# Learning to design a nanobody against a bacterial phage tail protein

The target is a bacterial phage tail protein: MSTKITIPQFAICINNHGYEDDLIVRMVYQVLPDEAATQSNYLRIVDETGEDYLYPAAFFIPIIVPNEAEQLLLNAA

The starting nanobody, numbered sequentially rather than by an antibody scheme, is: QVQLVESGGGLVQPGRSLRLSCAASGYRVSHQYAAWYRQAPGKQRELVASIEHLEPPKYADSVKGRFTISRDNGKNTVYLQMNSLKPEDTAVYYCNVDLHRYWGQGTQVTVSS

The predicted pose of the binder on its target:
């Protein structure tokens, strides 16, 4: 009953209030696994700087992307 | 690589003040979660204060009204202003960013009556 198989996850930013320099609304971002962040209502996001930081989970909607898009999104990062 | 360097600890008399600094490199502190923890001998590490973007700072009940967490984005530094110090504040104080991911080496604060 482990769900730790790591498939890259993505989320669309729906709110960037207070983070306008680091996040763009309607942009898709990679979400990295982080149990402590999830427990605290954060997501670990690779943001516009290309580094990962924690952001309020409520600012994003998780999405599933087609395999073709997955590689392009990871390479664009 | 992320490095956090605490400074500002020392030996002070009760009722005095200290300002702790946590200078970060390899990690941007602006708009991000940061916290101060402390650990007295024989005790578990406890949260003292935390700050995040767009919300008021949070404090342990034992330090409310006496301690203030803040940050200076231009210096990439997090602060803990500690006023009206008491002997029970004696501990090693640790800077934490990224929700327990990165920690400093700690700085000793000793309040001696």
């Amino acid at each position: 009953m482990s769900t730790k198989i790591t498939i890259p996850q993505f989320a669309i930013c729906i709110n960037n209030h207070g983070y306008e320099d680091d996040l763009i609304v309607r942009m898709v971002y990679q979400v990295l696994p982080d149990e402590a962040a999830t427990q605290s209502n954060y997501l670990r996001i690779v943001d516009e700087t290309g580094e990962d930081y924690l952001y309020p989970a409520a600012f994003f909607i998780p999405i599933i992307v087609p395999n073709e898009a997955e590689q392009l999104l990871l390479n664009a990062a | 690589q992320v490095q956090l360097v605490e400074s500002g600890g020392g030996l002070v008399q009760p009722g005095r003040s200290l300002r702790l600094s946590c200078a970060a490199s390899g990690y941007r502190v602006s708009h991000q979660y940061a916290a101060w923890y402390r650990q007295a001998p024989g005790k578990q590490r406890e949260l003292v204060a935390s700050i995040e973007h767009l919300e008021p700072p949070k404090y342990a009940d034992s330090v409310k009204g006496r301690f203030t967490i803040s940050r200076d984005n231009g210096k990439n530094t997090v602060y803990l202003q500690m006023n009206s110090l008491k002997p029970e504040d004696t501990a090693v104080y640790y800077c934490n960013v990224d929700l327990h991911r990165y920690w400093g080496q700690g700085t000793q604060v000793t309040v001696s009556s």

All structures and binding outcomes here are predictions from modeling, not measurements.

## 1. Q32->I/D98->S

Binder Q32, in CDR1, rests against target Y53. Binder D98, in CDR3, forms a salt bridge with target R44 and touches target L54. What does Q32->I/D98->S do to binding?

It impairs predicted binding, so the starting design remains the parent, the design on which the next candidate is built. The candidate cannot be placed reliably on the target. Losing the charge that pairs with R44 is a plausible cause, though either substitution could contribute.

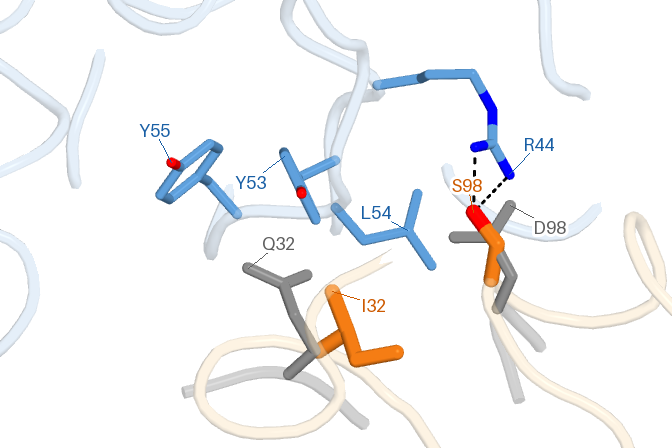
Q32->I/D98->S, with old side chains in gray, new ones in orange, and target R44, Y53, L54 and Y55 in blue. The close-ups each come from a single predicted structure, whose polar contacts are dashed; only those that persist from model to model count as bonds in the text.

## 2. R28->N/D98->E

Binder R28, in CDR1, makes salt bridges to target D22 and D47, and meets target Y53 through packing and a backbone hydrogen bond. Binder D98 pairs with target R44. Is R28->N/D98->E a gain-of-affinity change?

No, predicted affinity falls, and no trustworthy pose emerges. Glutamate keeps its charge but reaches farther, while asparagine cannot form salt bridges. Either could upset the charge pairing.

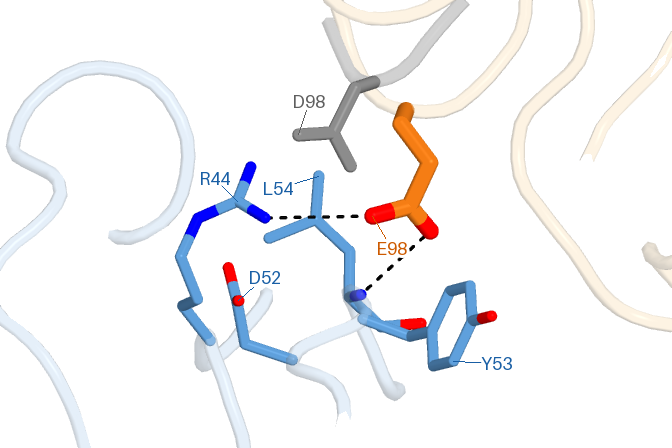
D98->E beside target R44, D52, Y53 and L54.

## 3. L54->P/L99->T

Binder L54, in CDR2, touches target H17, while binder L99, in CDR3, nestles among target A37, Y42 and L54. Does L54->P/L99->T make a better binder?

No, the prediction is a worse one, with an uncertain pose. Proline may constrain CDR2, and the small, polar threonine may cover the hydrophobic patch poorly.

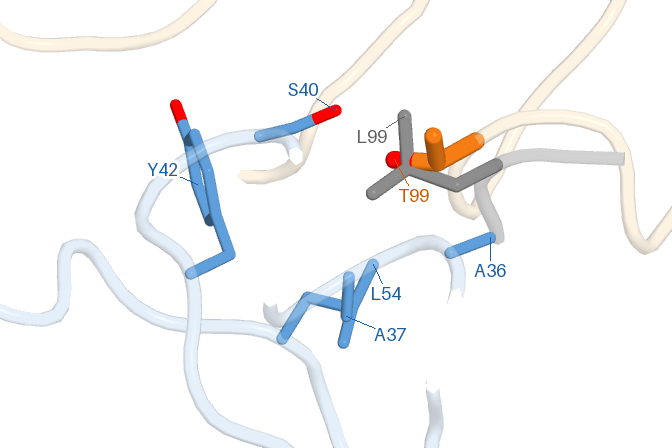
L99->T near target A37, Y42 and L54.

## 4. L54->F/L99->W

The same binder leucines, L54 against target H17 and L99 against target A37, Y42 and L54, now become aromatic. What is the predicted binding consequence of L54->F/L99->W?

Decline. The new contacts cannot be read with confidence. Both side chains remain hydrophobic, which suggests that size or shape matters at one or both sites.

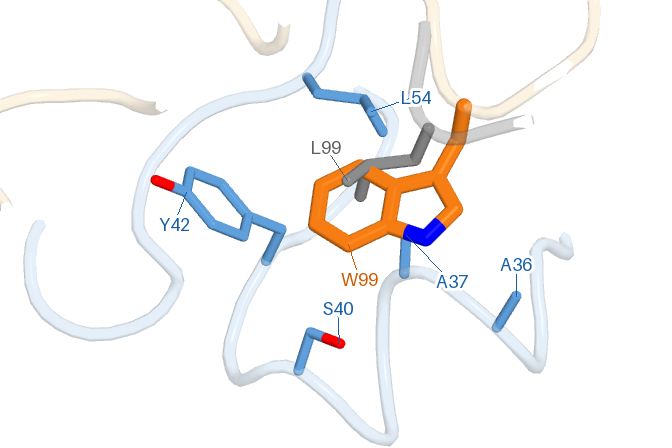
L99->W near target A37, Y42 and L54.

## 5. Y33->G/E52->K

Target Y42 is grazed by binder Y33, in CDR1, and hydrogen-bonded to binder E52, in CDR2. Would the Y33->G/E52->K candidate outcompete the parent for the target?

No, it is expected to lose, and its placement is unresolved. Lysine cannot accept a hydrogen bond as glutamate can, and replacing tyrosine with glycine may loosen CDR1.

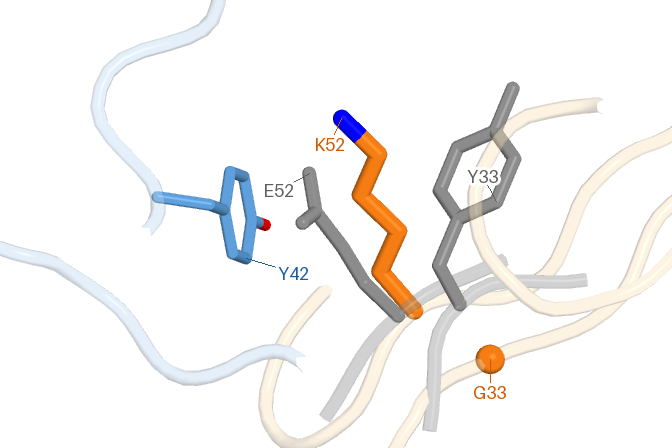
Y33->G/E52->K beside target Y42.

## 6. S30->A/H31->N

In the binder's CDR1, S30 has no persistent contact with the target, while H31 leans on target Y19. Briefly, how does S30->A/H31->N affect binding?

It improves predicted binding, and this candidate becomes the parent. Binder N31 still packs against target Y19, and adds a backbone hydrogen bond with it and a hydrogen bond to the backbone of target G18. Binder A30 makes no lasting contact. Asparagine's compact amide appears to suit this target loop, although the substitutions are not tested separately.

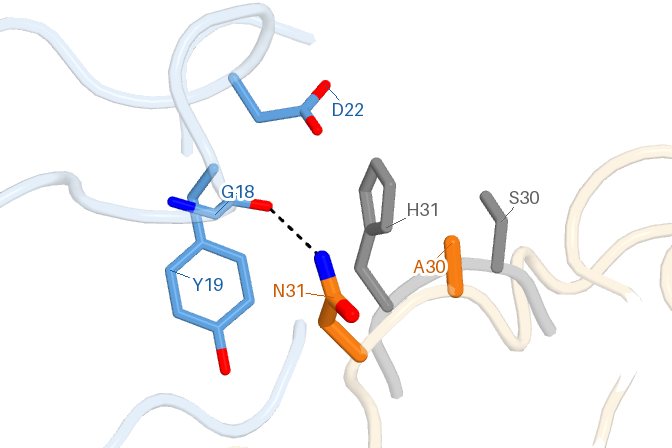
S30->A/H31->N with target G18, Y19 and D22.

## 7. Y27->A/N31->T

Binder Y27, in CDR1, lies against target Y53, and binder N31 hydrogen-bonds with target G18 and Y19. Does Y27->A/N31->T bring a gain in affinity?

No, computed affinity drops sharply. Binder A27 only brushes target Y53, and binder T31 keeps the packing against target Y19 but loses the hydrogen bonds. Farther away, binder L99 loses contact with target Y42. Weakening CDR1's hold may therefore shift how the whole nanobody sits.

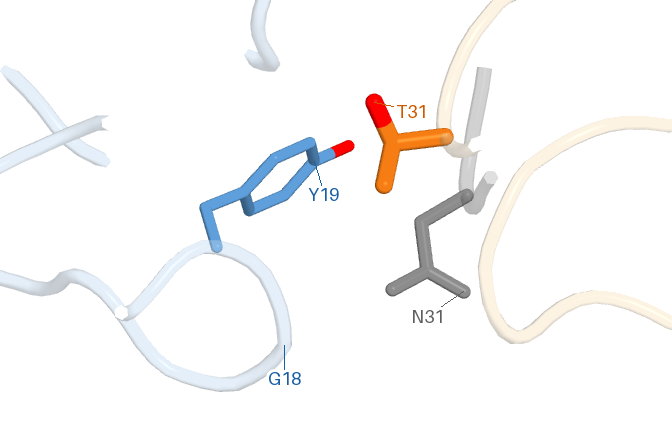
N31->T beside target G18 and Y19.

## 8. R28->D/D98->N

In this parent, binder R28 engages target D22, D47 and Y53 and also hydrogen-bonds to target Y55. Binder D98 pairs with target R44. Is the nanobody a better binder with R28->D/D98->N?

No, it is predicted to be far worse, with no dependable pose. Aspartate would bring a negative charge to an acidic patch, and asparagine would give up the salt bridge to R44.

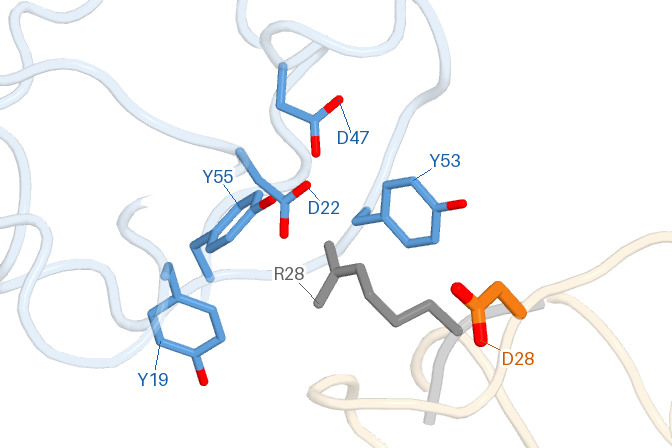
R28->D among target D22, D47, Y53 and Y55.

## 9. Y27->D/R28->S

Binder Y27 and R28 both press against target Y53, and R28 also reaches target D22, D47 and Y55. Which word describes predicted binding after Y27->D/R28->S?

Decline, and a steep one. The model settles on no clear arrangement. The likely trouble is that CDR1 loses both aromatic surface and positive charge while gaining an acid near the target's own.

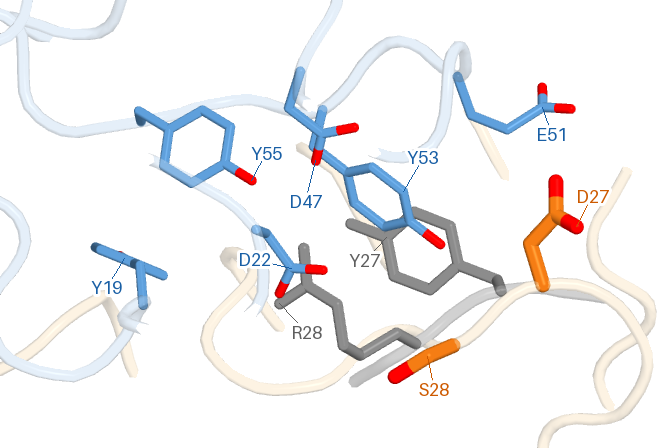
Y27->D/R28->S laid onto the parent's pose, near target D22, D47, E51 and Y53.

## 10. R28->I/L99->F

Binder R28 pairs with target D22 and D47, while binder L99 sits against target A37, Y42 and L54. Would R28->I/L99->F win a competition with the parent?

No, it is expected to lose by a wide margin, and its pose is unreliable. Isoleucine offers acidic residues no partner, and phenylalanine's flat ring may fit poorly where leucine sits.

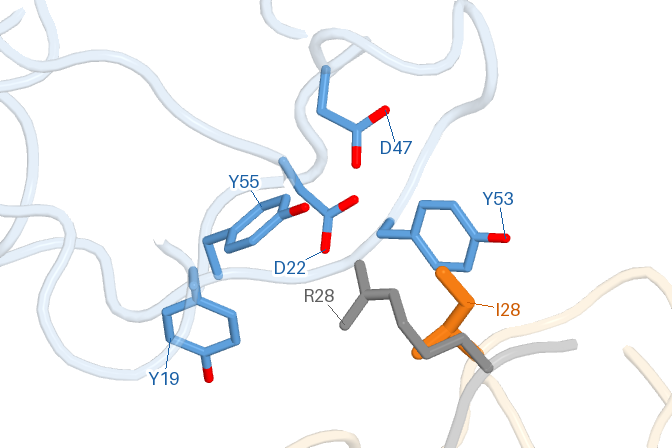
R28->I among target D22, D47, Y53 and Y55.

## 11. V29->L/Q32->M

Binder V29, in CDR1, has no regular target contact. Binder Q32 touches target Y53 and, in this parent, hydrogen-bonds to the backbone of target L54. What does V29->L/Q32->M do to binding?

It greatly improves predicted binding, and both substitutions pass into the new parent. Binder M32 gives up the hydrogen bond but packs among target Y19, Y53 and Y55, and binder R28 gains packing against target D22. Flexible, nonpolar methionine plausibly suits this cluster of aromatic rings. Binder L29 makes no steady contact, though it could help shape the loop.

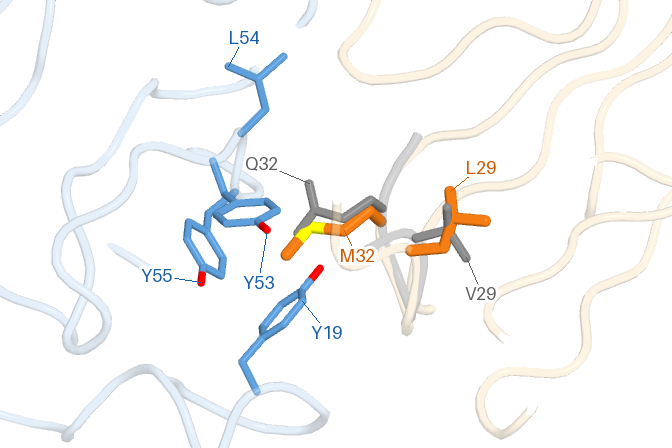
V29->L/Q32->M with target Y19, Y53, L54 and Y55.

## 12. A30->L/L99->K

Binder A30 just skims target Y19, and binder L99 covers target A37, Y42 and L54. Is A30->L/L99->K a gain-of-affinity change?

No, predicted affinity is much lower, and the candidate has no convincing pose. Lysine would put a charge against a largely nonpolar patch, which is probably costly. A leucine at binder position 30 might also crowd target Y19.

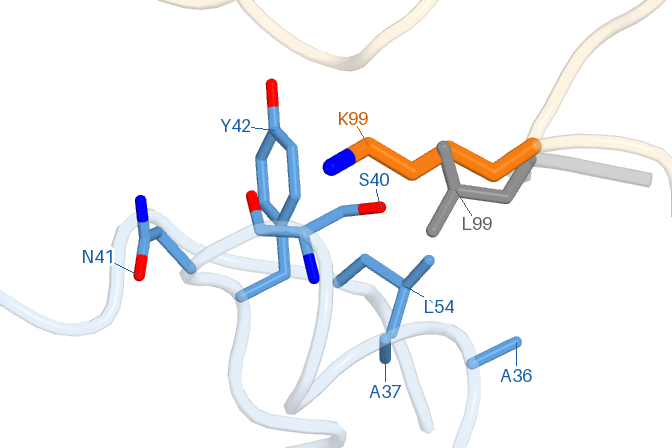
L99->K laid onto the parent's pose, near target A37, Y42 and L54.

## 13. R28->L/R101->N

Binder R28 bridges to target D22 and D47. Binder R101, in CDR3, forms a salt bridge with target D52 but also lies against the like-charged target R44. Does R28->L/R101->N make a better binder?

No, the model predicts a much worse one and cannot place it securely. Any relief from repulsion near R44 seems outweighed by the loss of salt bridges, though each arginine's share is unknown.

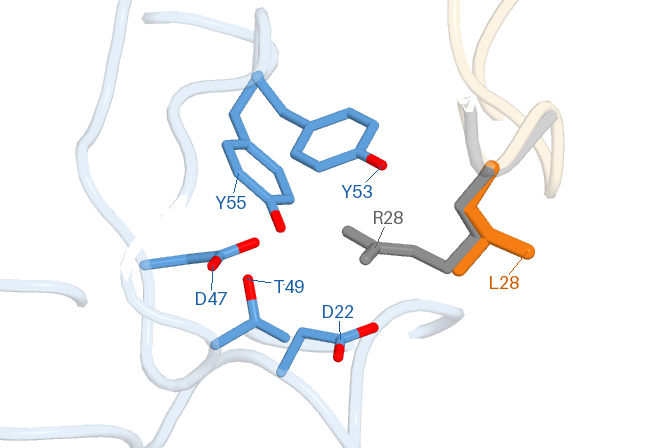
R28->L laid onto the parent's pose, near target D22, D47, Y53 and Y55.

## 14. M32->I/D98->E

Binder M32 sits among target Y19, Y53 and Y55, while binder D98 meets target R44 and L54. What is expected of binding with M32->I/D98->E?

Decline, and a large one. No reliable contacts are available to explain it. Both substitutions preserve chemical class, so geometry is the suspect: isoleucine branches close to the backbone, and glutamate carries its charge farther out.

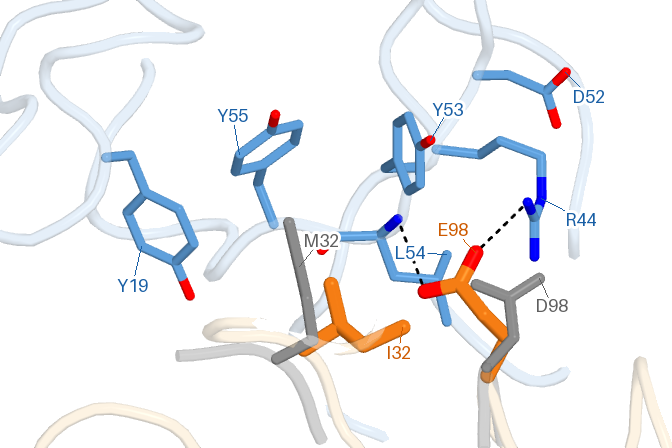
M32->I/D98->E with target Y19, R44, Y53, L54 and Y55.

## 15. M32->Q/E55->V

Binder M32 contacts target Y19, Y53 and Y55, whereas binder E55, in CDR2, has no consistent partner. Would the M32->Q/E55->V candidate outcompete the parent?

No, it is predicted to lose. Binder Q32 retains only target Y53, and binder V55 makes no stable contact. Since binder L29 is still present, this supports the inference that methionine's broader packing contributes to the gain in candidate 11, although E55->V could have an indirect cost.

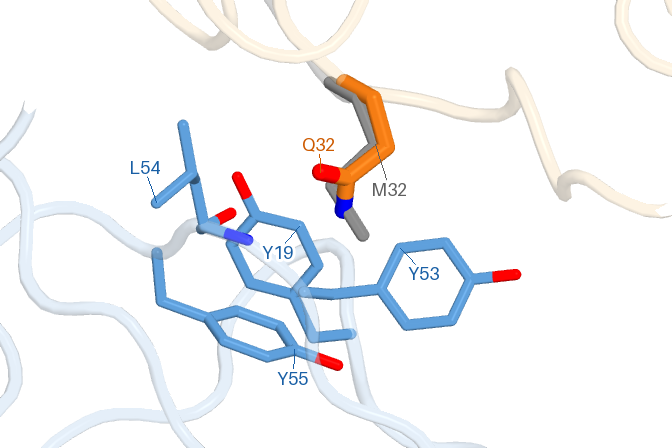
M32->Q beside target Y19, Y53, L54 and Y55.

## 16. R28->H/E52->A

Binder R28 ties together target D22, D47, Y53 and Y55, and binder E52 hydrogen-bonds to target Y42. Briefly, how does R28->H/E52->A affect binding?

It impairs predicted binding. Binder H28 keeps the packing and backbone hydrogen bond with target Y53 but loses the salt bridges and the bond to target Y55. Binder A52 hardly reaches target Y42. Histidine seems to replace some of arginine's packing without supplying its reach or dependable charge.

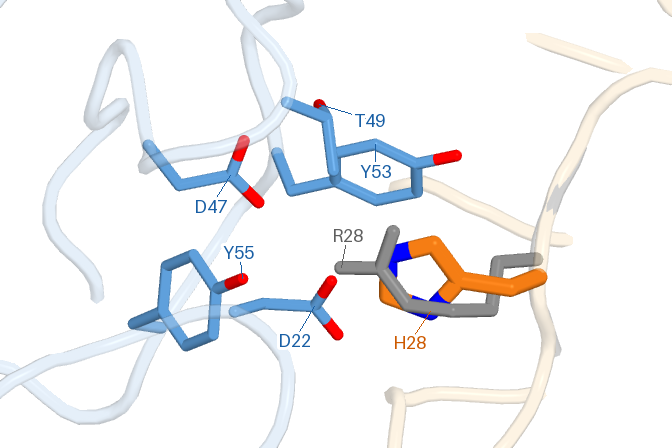
R28->H among target D22, D47, Y53 and Y55.

## 17. R28->S/L54->D

Binder R28 holds target D22, D47, Y53 and Y55, while binder L54 now rests on both target H17 and F59. Does R28->S/L54->D raise affinity?

No, modeled affinity falls a long way. Only glancing contacts remain, binder S28 with target Y53 and binder D54 with target H17. These short, polar side chains probably weaken the charge pairing of CDR1 and the hydrophobic packing of CDR2 together.

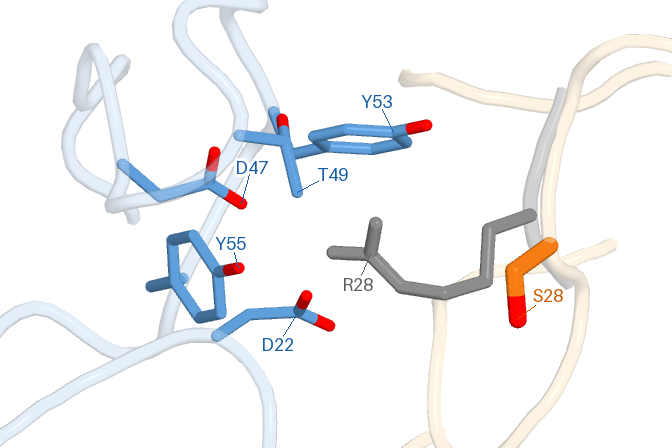
R28->S among target D22, D47, Y53 and Y55.

## 18. A30->V/D98->T

Binder A30 lightly touches target Y19, and binder D98 pairs with target R44 while packing against target L54. Is the nanobody a better binder with A30->V/D98->T?

No, it is predicted to be far worse, and its position on the target is uncertain. Threonine cannot keep the salt bridge, a likely cost, though valine may also disturb CDR1.

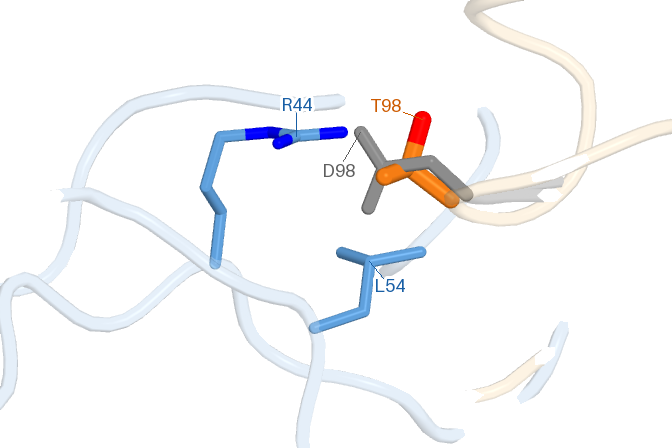
D98->T beside target R44 and L54.

## The resulting design

Candidate 11 is the best overall. It carries V29->L/S30->A/H31->N/Q32->M, all in CDR1, and is predicted to bind far better than the starting nanobody.

Its sequence is: QVQLVESGGGLVQPGRSLRLSCAASGYRLANMYAAWYRQAPGKQRELVASIEHLEPPKYADSVKGRFTISRDNGKNTVYLQMNSLKPEDTAVYYCNVDLHRYWGQGTQVTVSS

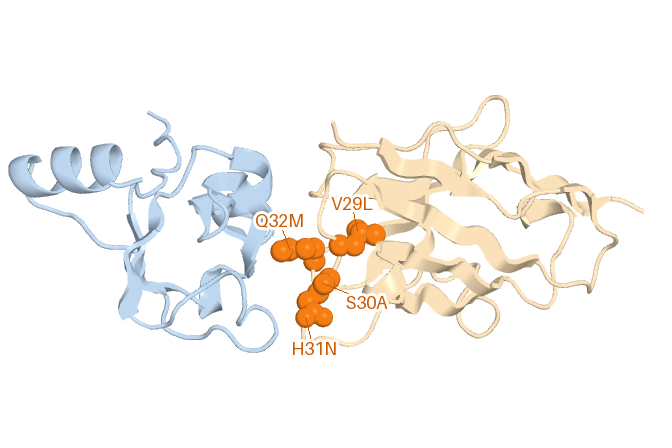
The final complex, with the target in pale blue, the binder in pale orange, and the side chains changed from the start as orange spheres.

## What this target wants from a binder

In CDR1, the predictions favor a long, positive side chain at position 28, where arginine reaches target D22 and D47 while engaging Y53 and Y55. They also favor an aromatic residue at 27 against target Y53, asparagine at 31 to hydrogen-bond with target G18 and Y19, and flexible, nonpolar methionine at 32 among the target's tyrosines.

In CDR2, they favor keeping E52 as a hydrogen-bond partner for target Y42, and leucine at 54 against target H17 and F59. Binder H53, never varied, packs against target H17, Y19 and F59 and bonds to the H17 backbone. In CDR3, the preferred arrangement is a short acid at 98 for target R44, a medium-sized aliphatic residue at 99 for target A37, Y42 and L54, and a positive charge at 101 for target D52.

Because the substitutions come in pairs, these preferences are inferences. The predictions argue against removing or reversing the paired charges, trimming away packing side chains, and placing polar or bulky aromatic residues at binder position 99. Even conservative swaps at binder positions 32 and 98 deserve caution, since shape appears to matter alongside chemistry.